# Mutating a nanobody against a DUF3006 protein

Our target was a DUF3006 domain-containing protein from Bacillaceae: MNKYRLDRFEGTFAILVHEEAGGNELPVLKERLVASAKPGDILIIDFDSMGSLKHVEILPEVKKMENA

We started from this nanobody, numbered sequentially along its chain: QVQLVESGGGSVQAGGSLRLSCAASGTISSIYLMGWFRQAPGKEREGVAALEVGDGDSYYADSVKGRFTVSLDNAKNTVYLQMNSLKPEDTALYYCAATTLYRDSSGRPQRIVYWGQGTQVTVSA

Predicted complex (target, then binder):
Amino acid sequence: MNKYRLDRFEGTFAILVHEEAGGNELPVLKERLVASAKPGDILIIDFDSMGSLKHVEILPEVKKMENA
Amino acid sequence: QVQLVESGGGSVQAGGSLRLSCAASGTISSIYLMGWFRQAPGKEREGVAALEVGDGDSYYADSVKGRFTVSLDNAKNTVYLQMNSLKPEDTALYYCAATTLYRDSSGRPQRIVYWGQGTQVTVSA
């Protein structure tokens, strides 16, 4: 399972940030996310073995990882 | 690795048409989504059109719906953006993006995006 932060919408795309991969941005179609997703949400996304979106879930309030 | 090369940009008068091309090379069998973004000076980037490679479904931003059409030529691995009824507000740098399958060190499927360098479109009043 992969954690992404929904950063913003850009036209027909939602821009996700994969924080564990150096903050790289990943555009996905808005229509492939749950309708209630908003900027700031943490999403759990699974891709199938072919790379297609398999599962999208909004995490409820997620505490930050506390390292250091 | 995927390389994307855009072409077809230029200058046109309002009401005119242009067709942009985005040719993909490299490990192209892994591409699932191709799209077009644009950005004008002083404005936020906007994703204007997208095509899902498998199903052939296309998606458009409201600002271009009915005027722009995205299509795919599978034989050439090239996505096109047909832009009709162009307006001065369509002036921007247009670039394509492709999302691909990437497997991390644990073999889990991930998506990664590749970007083209962009092609300028200028629409004069």

Every structure here was computed, and each mutation's effect was inferred from those predictions rather than measured.

## G35L and R111N

With G35L and R111N included, the binder was predicted to fall far behind the starting sequence. Framework Gly35 had only grazed target Phe13, while Arg111 in CDR3 had lain against target Leu26 and Phe47 and hydrogen-bonded to the Gly51 backbone. The mutant could not be placed reliably, so we could not single out either change. Neither was kept.

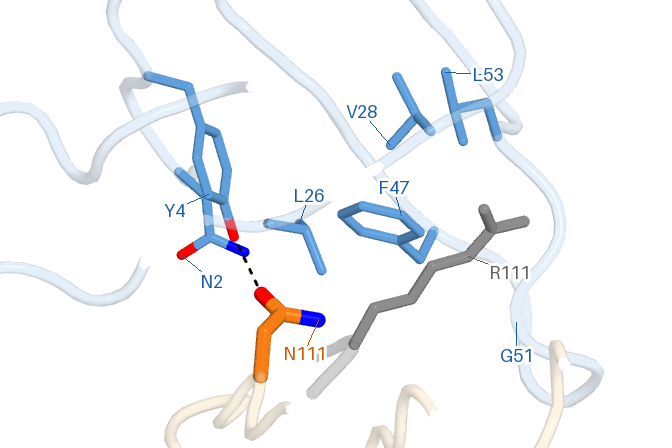
R111N is shown near target Leu26, Phe47 and Gly51, with the old side chain gray, the new one orange and target residues blue. Throughout, dashed lines are the polar contacts of just the one model drawn; only those that persist from model to model count as bonds in the text.

## A50I and Y59D

For predicted binding, the CDR2 pair A50I and Y59D was very harmful. Ala50 had sat against target Phe13, and Tyr59 had covered target Leu29 and Glu31 while hydrogen-bonding to Arg32. No trustworthy pose emerged, but isoleucine may have crowded Phe13, or aspartate may have repelled Glu31.

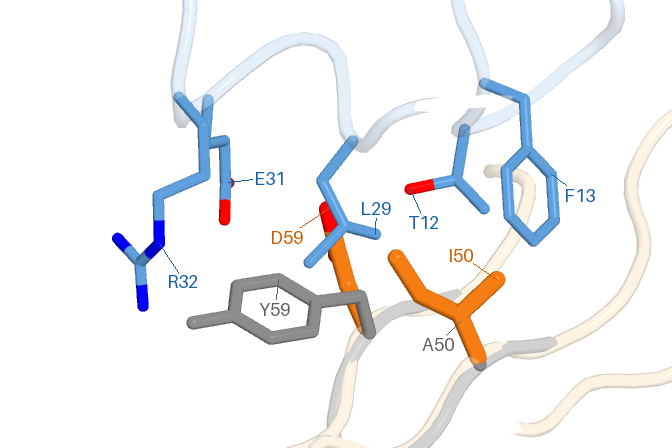
Y59D and A50I are overlaid on the parent's pose, beside target Phe13, Leu29, Glu31 and Arg32.

## E52Y and L101S

When E52Y and L101S were introduced, modelled binding was greatly weakened. Glu52 in CDR2 had touched target Leu29 and formed a salt bridge with Arg32, and Leu101 in CDR3 had leaned on target Met50. Losing the charge or the nonpolar contact could have been responsible, but the complex was too uncertain to tell.

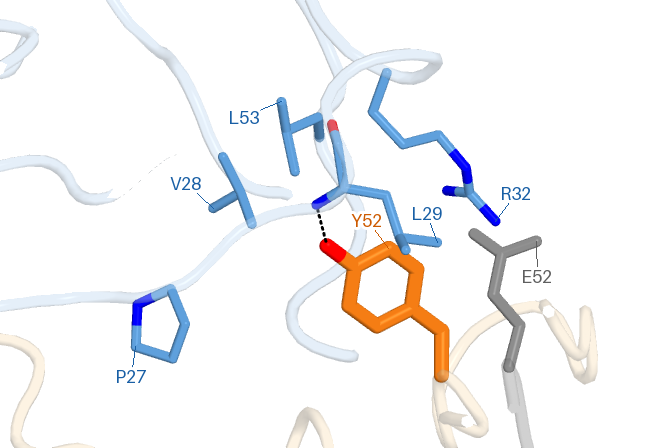
E52Y appears beside target Leu29 and Arg32.

## Y32N and P109T

The mutant carrying Y32N and P109T was expected to outbind the parent sequence. In CDR1, Asn32 largely gave up the tyrosine's contact with target Met50 and Gly51. In CDR3, Thr109 settled against target Phe47, which proline had scarcely reached. That contact may have helped, though we could not divide the credit. Both mutations entered the parent sequence.

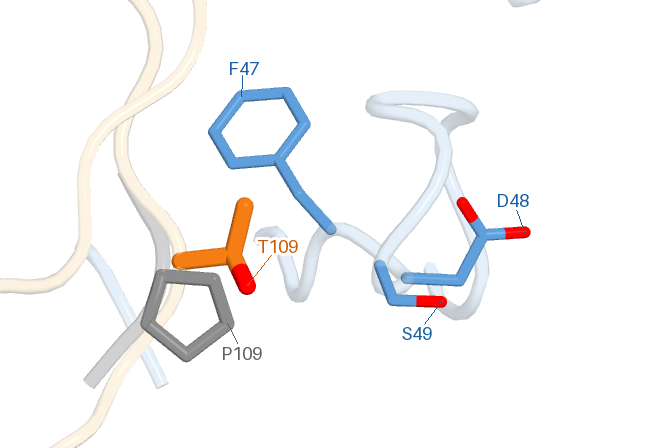
P109T is shown with target Phe47, Asp48 and Ser49.

## R111S

R111S was severely damaging to predicted binding and left no dependable pose. Serine was perhaps too short to replace arginine's reach across target Leu26 and Phe47 to the Gly51 backbone.

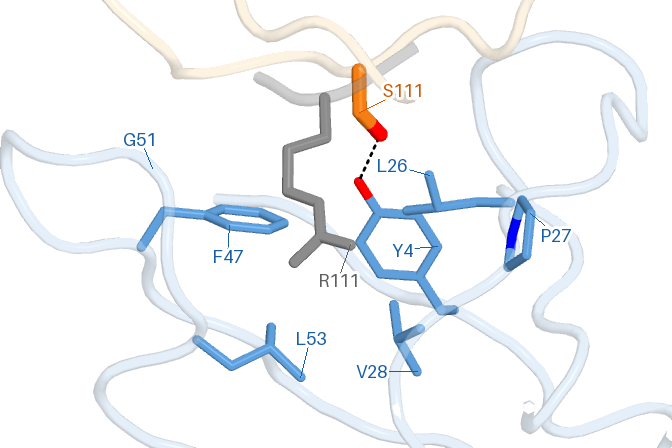
R111S is drawn among target Leu26, Phe47 and Gly51.

## R111F

When R111F went into the parent sequence, computed binding fell sharply. The ring kept target Leu26 but met His18, Asn24 and Glu25 in place of Phe47 and Gly51. Binder Leu101 also shifted from target Met50 to Phe47. Bulk alone was apparently insufficient, perhaps because a phenyl ring could not donate the hydrogen bond to Gly51.

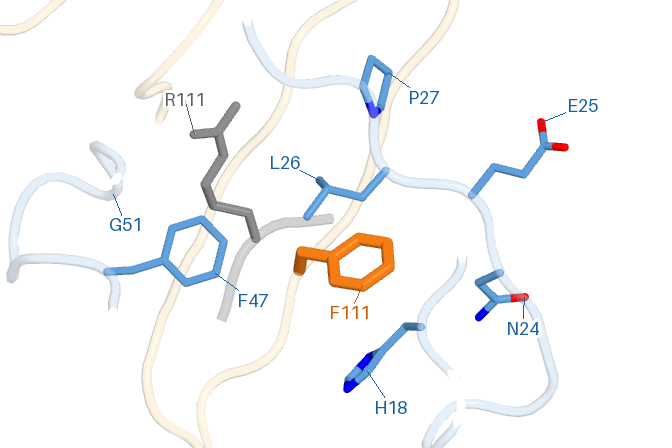
R111F appears with target His18, Asn24, Glu25 and Leu26.

## Y59K

With Y59K in CDR2, the binder was predicted to underperform the parent sequence. Lysine still lay along target Leu29 and Glu31, and even formed a salt bridge with Glu31, but the hydrogen bond to target Arg32 disappeared. The new charge pair seemingly did not repay the loss of tyrosine's ring and hydroxyl.

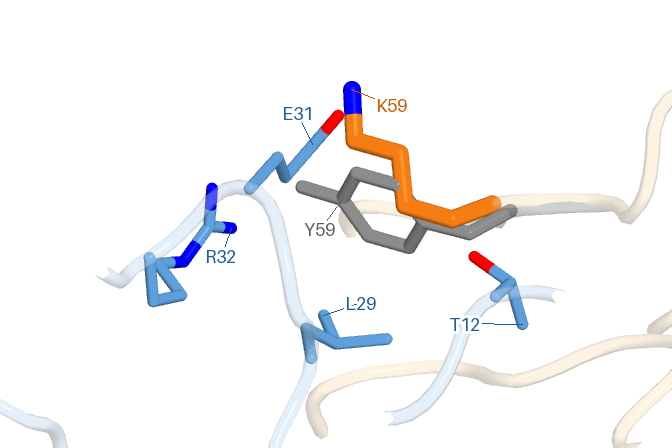
Y59K is shown near target Leu29, Glu31 and Arg32.

## T99I

For modelled binding, T99I in CDR3 was harmful. Threonine had only skimmed target Leu26 and Pro27, whereas isoleucine pressed against Pro27. Binder Asn32 also gained a hydrogen bond to the target's Met50 backbone, and binder Leu33 reached target Phe13. These added contacts did not explain the decline.

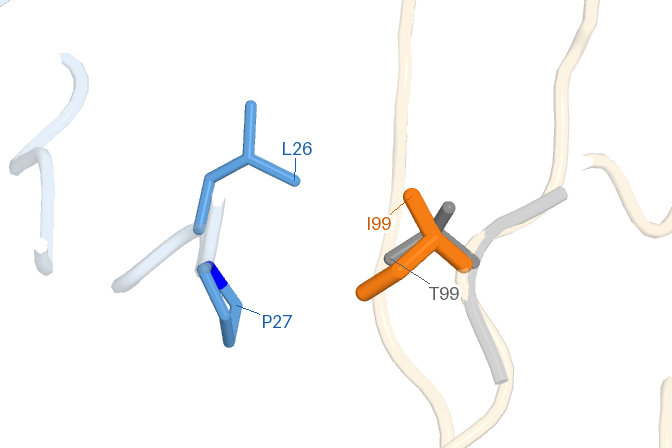
T99I is drawn beside target Leu26 and Pro27.

## T109Y

When T109Y was introduced into CDR3, predicted binding improved. Threonine had contacted only target Phe47, while tyrosine extended over Phe47, Asp48 and Ser49, and binder Leu101 picked up Ser49 too. The broad ring plausibly covered this strand and its adjoining loop better. Tyr109 was carried forward.

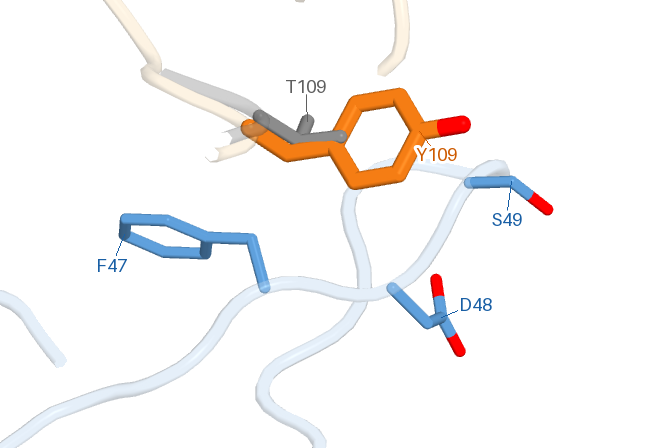
T109Y appears alongside target Phe47, Asp48 and Ser49.

## R111N and V113A

With R111N and V113A together in CDR3, the binder was expected to trail the parent sequence. Asn111 kept target Leu26 and Phe47 but lost Gly51. Position 113 left target Pro27 for Leu26 and a backbone hydrogen bond to Asn24. Farther away, framework Gly47 lost its backbone bond to target Thr12, suggesting that the binder had shifted.

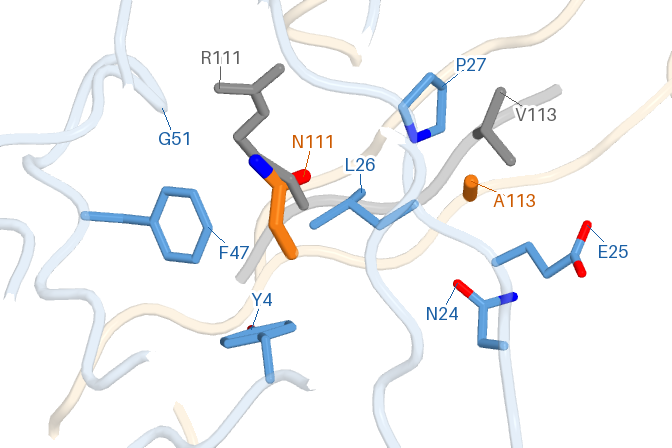
R111N and V113A are shown with target Asn24, Leu26, Pro27, Phe47 and Gly51.

## D57N and L101A

For predicted binding, D57N with L101A was inconsequential. Position 57 in CDR2 hardly met target Arg32 in either form. Ala101 kept target Met50 while giving up Ser49 and Gly51, so leucine's extra reach seemed dispensable. The parent sequence stayed as it was.

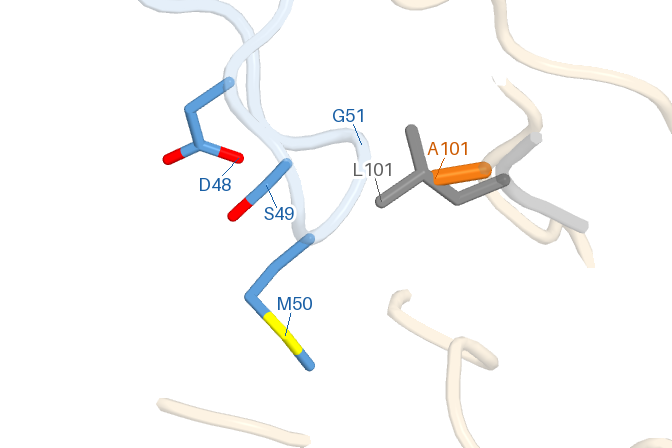
L101A is drawn near target Ser49, Met50 and Gly51.

## V113A

When V113A was introduced alone, modelled binding was greatly weakened. Position 113 again traded target Pro27 for Asn24 and Leu26, and the binder lost contacts with target Gly11, Thr12 and Leu29. Valine's branched side chain probably held the wider interface in register. The same parent had suffered less when R111N came too, hinting that Asn111 softened the damage.

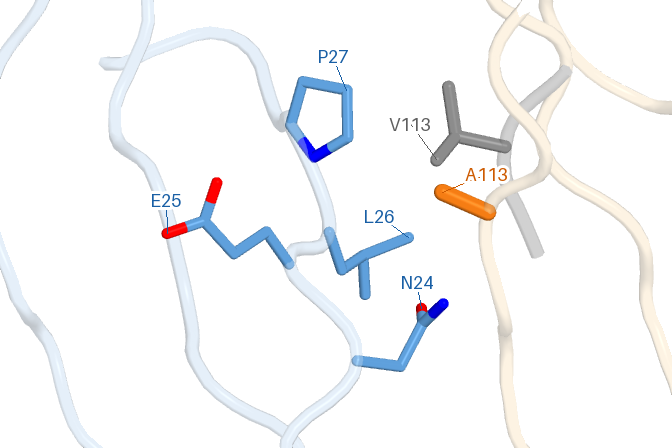
V113A appears beside target Asn24, Glu25, Leu26 and Pro27.

## N32V and L101I

With N32V and L101I included, the binder was predicted to track the parent sequence closely. Val32 replaced a hydrogen bond to the target's Gly51 backbone with packing against Met50 and Gly51, while Ile101 retained only Gly51. This target loop seemed to tolerate different partners, and neither mutation was adopted.

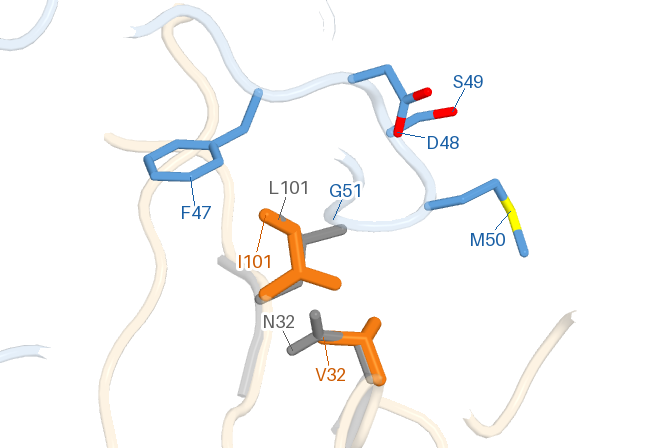
L101I and N32V are shown around target Ser49, Met50 and Gly51.

## R111F alongside Tyr109

In the parent now carrying Tyr109, R111F was again very harmful to computed binding. Arginine had contacted target Leu26, Phe47 and Gly51, and this time the mutant had no credible placement. The repeat supported the idea that position 111 needed a hydrogen-bond donor able to reach Gly51.

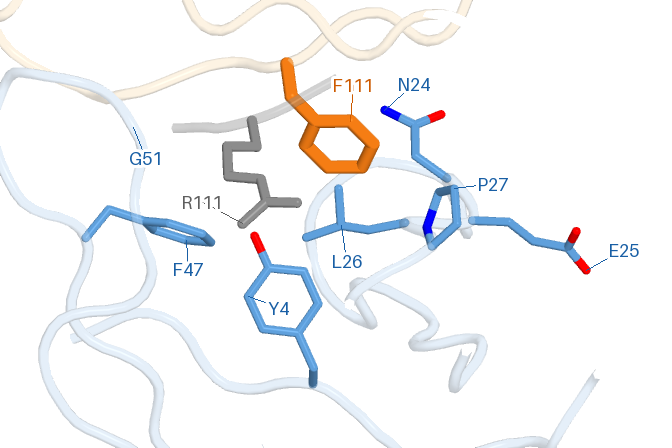
R111F is drawn with target Leu26, Phe47 and Gly51.

## L101A and R111N

When L101A and R111N were introduced together, predicted binding improved. Ala101 largely withdrew from target Ser49, Met50 and Gly51, while Asn111 preserved arginine's contacts, including the hydrogen bond to Gly51. Binder Asn32 moved its hydrogen bond from the Gly51 backbone to that of Met50. Smaller side chains may have let this target loop settle more comfortably, although neither mutation had been tested alone. Both joined the parent sequence.

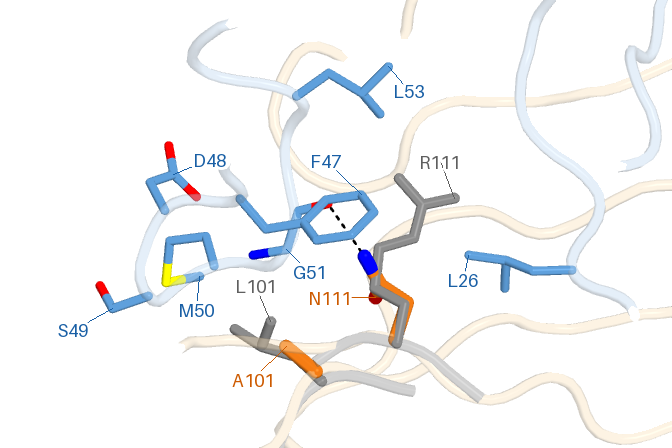
R111N and L101A appear among target Leu26, Phe47, Ser49, Met50 and Gly51.

## L33S and Y109Q

The mutant with L33S and Y109Q was expected to bind far more weakly than the parent sequence. Leu33 in CDR1 had rested on target Leu29, and Tyr109 had covered target Phe47 through Ser49, its backbone bonded to Asn2. Both replacements removed nonpolar surface, a plausible cause, but there was no reliable pose to inspect.

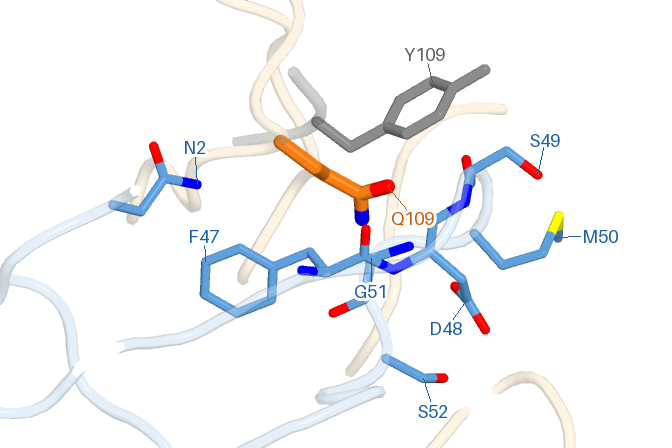
Y109Q is overlaid on the parent's pose, near target Asn2, Phe47, Asp48 and Ser49.

## Y109M and V113S

For modelled binding, Y109M with V113S was detrimental. Met109 kept target Phe47 and Ser49 but lost Asp48. Ser113 left target Pro27 for Leu26 and hydrogen-bonded to Asn24 and the Glu25 backbone. As with alanine, new polar bonds may have been a poor exchange for valine's fit, though methionine could have shared the blame.

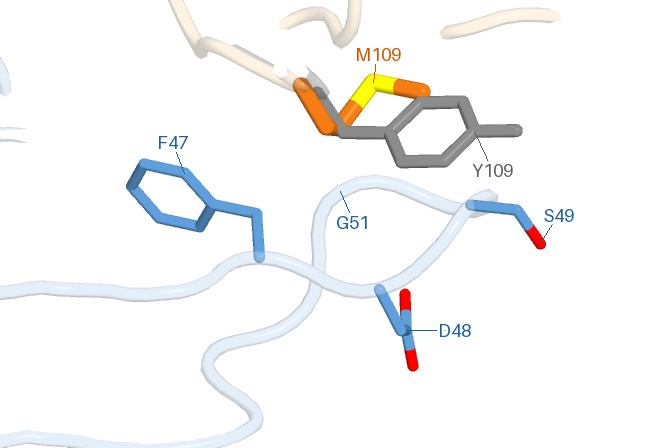
Y109M is shown beside target Phe47, Asp48 and Ser49.

## N32Y and Y109P

When N32Y and Y109P restored two starting residues, predicted binding dropped steeply. Tyr32 contacted target Gly51 and Ser52, hydrogen-bonding to the backbone of Gly51 instead of Met50. Pro109 still touched target Phe47 through Ser49 but lost the backbone bond to Asn2, and binder Gln110 lost its bond to target Tyr4. Proline's rigid backbone, which lacks an amide hydrogen, may have contributed.

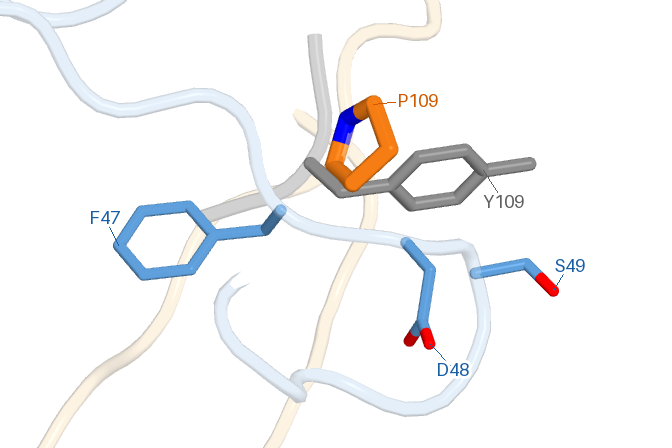
Y109P is drawn with target Phe47, Asp48 and Ser49.

## A50S and Y109F

With A50S and Y109F included, the binder was predicted to fall far short of the parent sequence. Ser50 still met target Phe13, and Phe109 still covered target Phe47 through Ser49, though without the backbone bond to Asn2. Placing a hydroxyl against Phe13 or removing one from position 109 may have been costly, but the contacts hardly accounted for so large a loss.

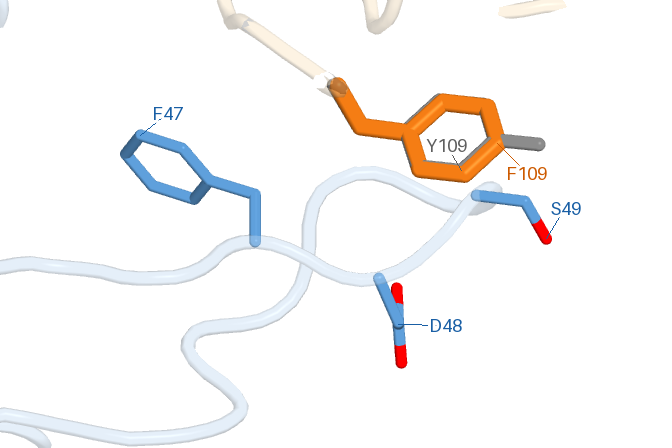
Y109F appears next to target Phe47, Asp48 and Ser49.

## Y32N, L101A, P109Y and R111N together

The best design overall carried these four mutations: QVQLVESGGGSVQAGGSLRLSCAASGTISSINLMGWFRQAPGKEREGVAALEVGDGDSYYADSVKGRFTVSLDNAKNTVYLQMNSLKPEDTALYYCAATTAYRDSSGRYQNIVYWGQGTQVTVSA

It was predicted to bind far better than the starting nanobody, with moderate confidence in the modelled interface.

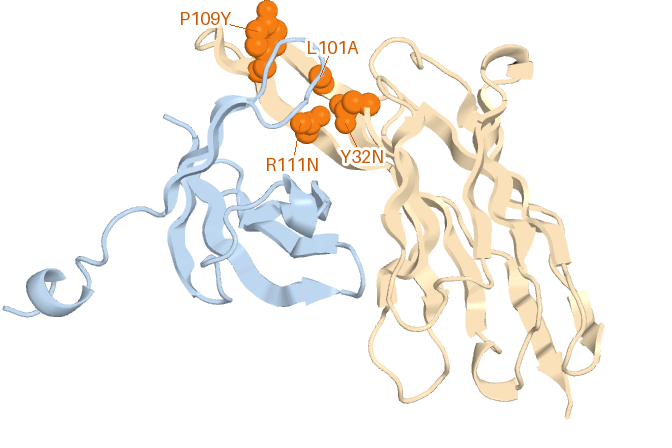
The whole final complex shows the target in pale blue, the binder in pale orange and the side chains changed from the start as orange spheres.

So what did this target want? In CDR3, the predictions favored tyrosine at 109 across target Phe47 through Ser49, and valine at 113 against Pro27. At 111 they favored a side chain that could touch Leu26 and Phe47 while donating a hydrogen bond to Gly51. Arginine did this, but the best design used asparagine, with a small alanine at 101. Position 32 seemed more forgiving, with asparagine bonding to the target's loop backbone.

The rest of the modelled interface relied on starting residues. Nonpolar Leu33 met target Leu29, small Ala50 met Phe13, and acidic Glu52 and aromatic Tyr59 engaged target Arg32. Framework Phe37, Arg45 and Gly47, never varied, supplied packing against target Phe13 and Pro27, a salt bridge to Glu10, and backbone bonds to Glu10 and Thr12, respectively.

The predictions disfavored shrinking Val113, serine or phenylalanine at 111, lysine at 59 and isoleucine at 99. Mutants altered at 33, 35, 50 or 52 also fared badly, though always with a second mutation. Overall, they favored keeping the binder seated on target Pro27, Phe47 and Arg32 over collecting extra contacts elsewhere.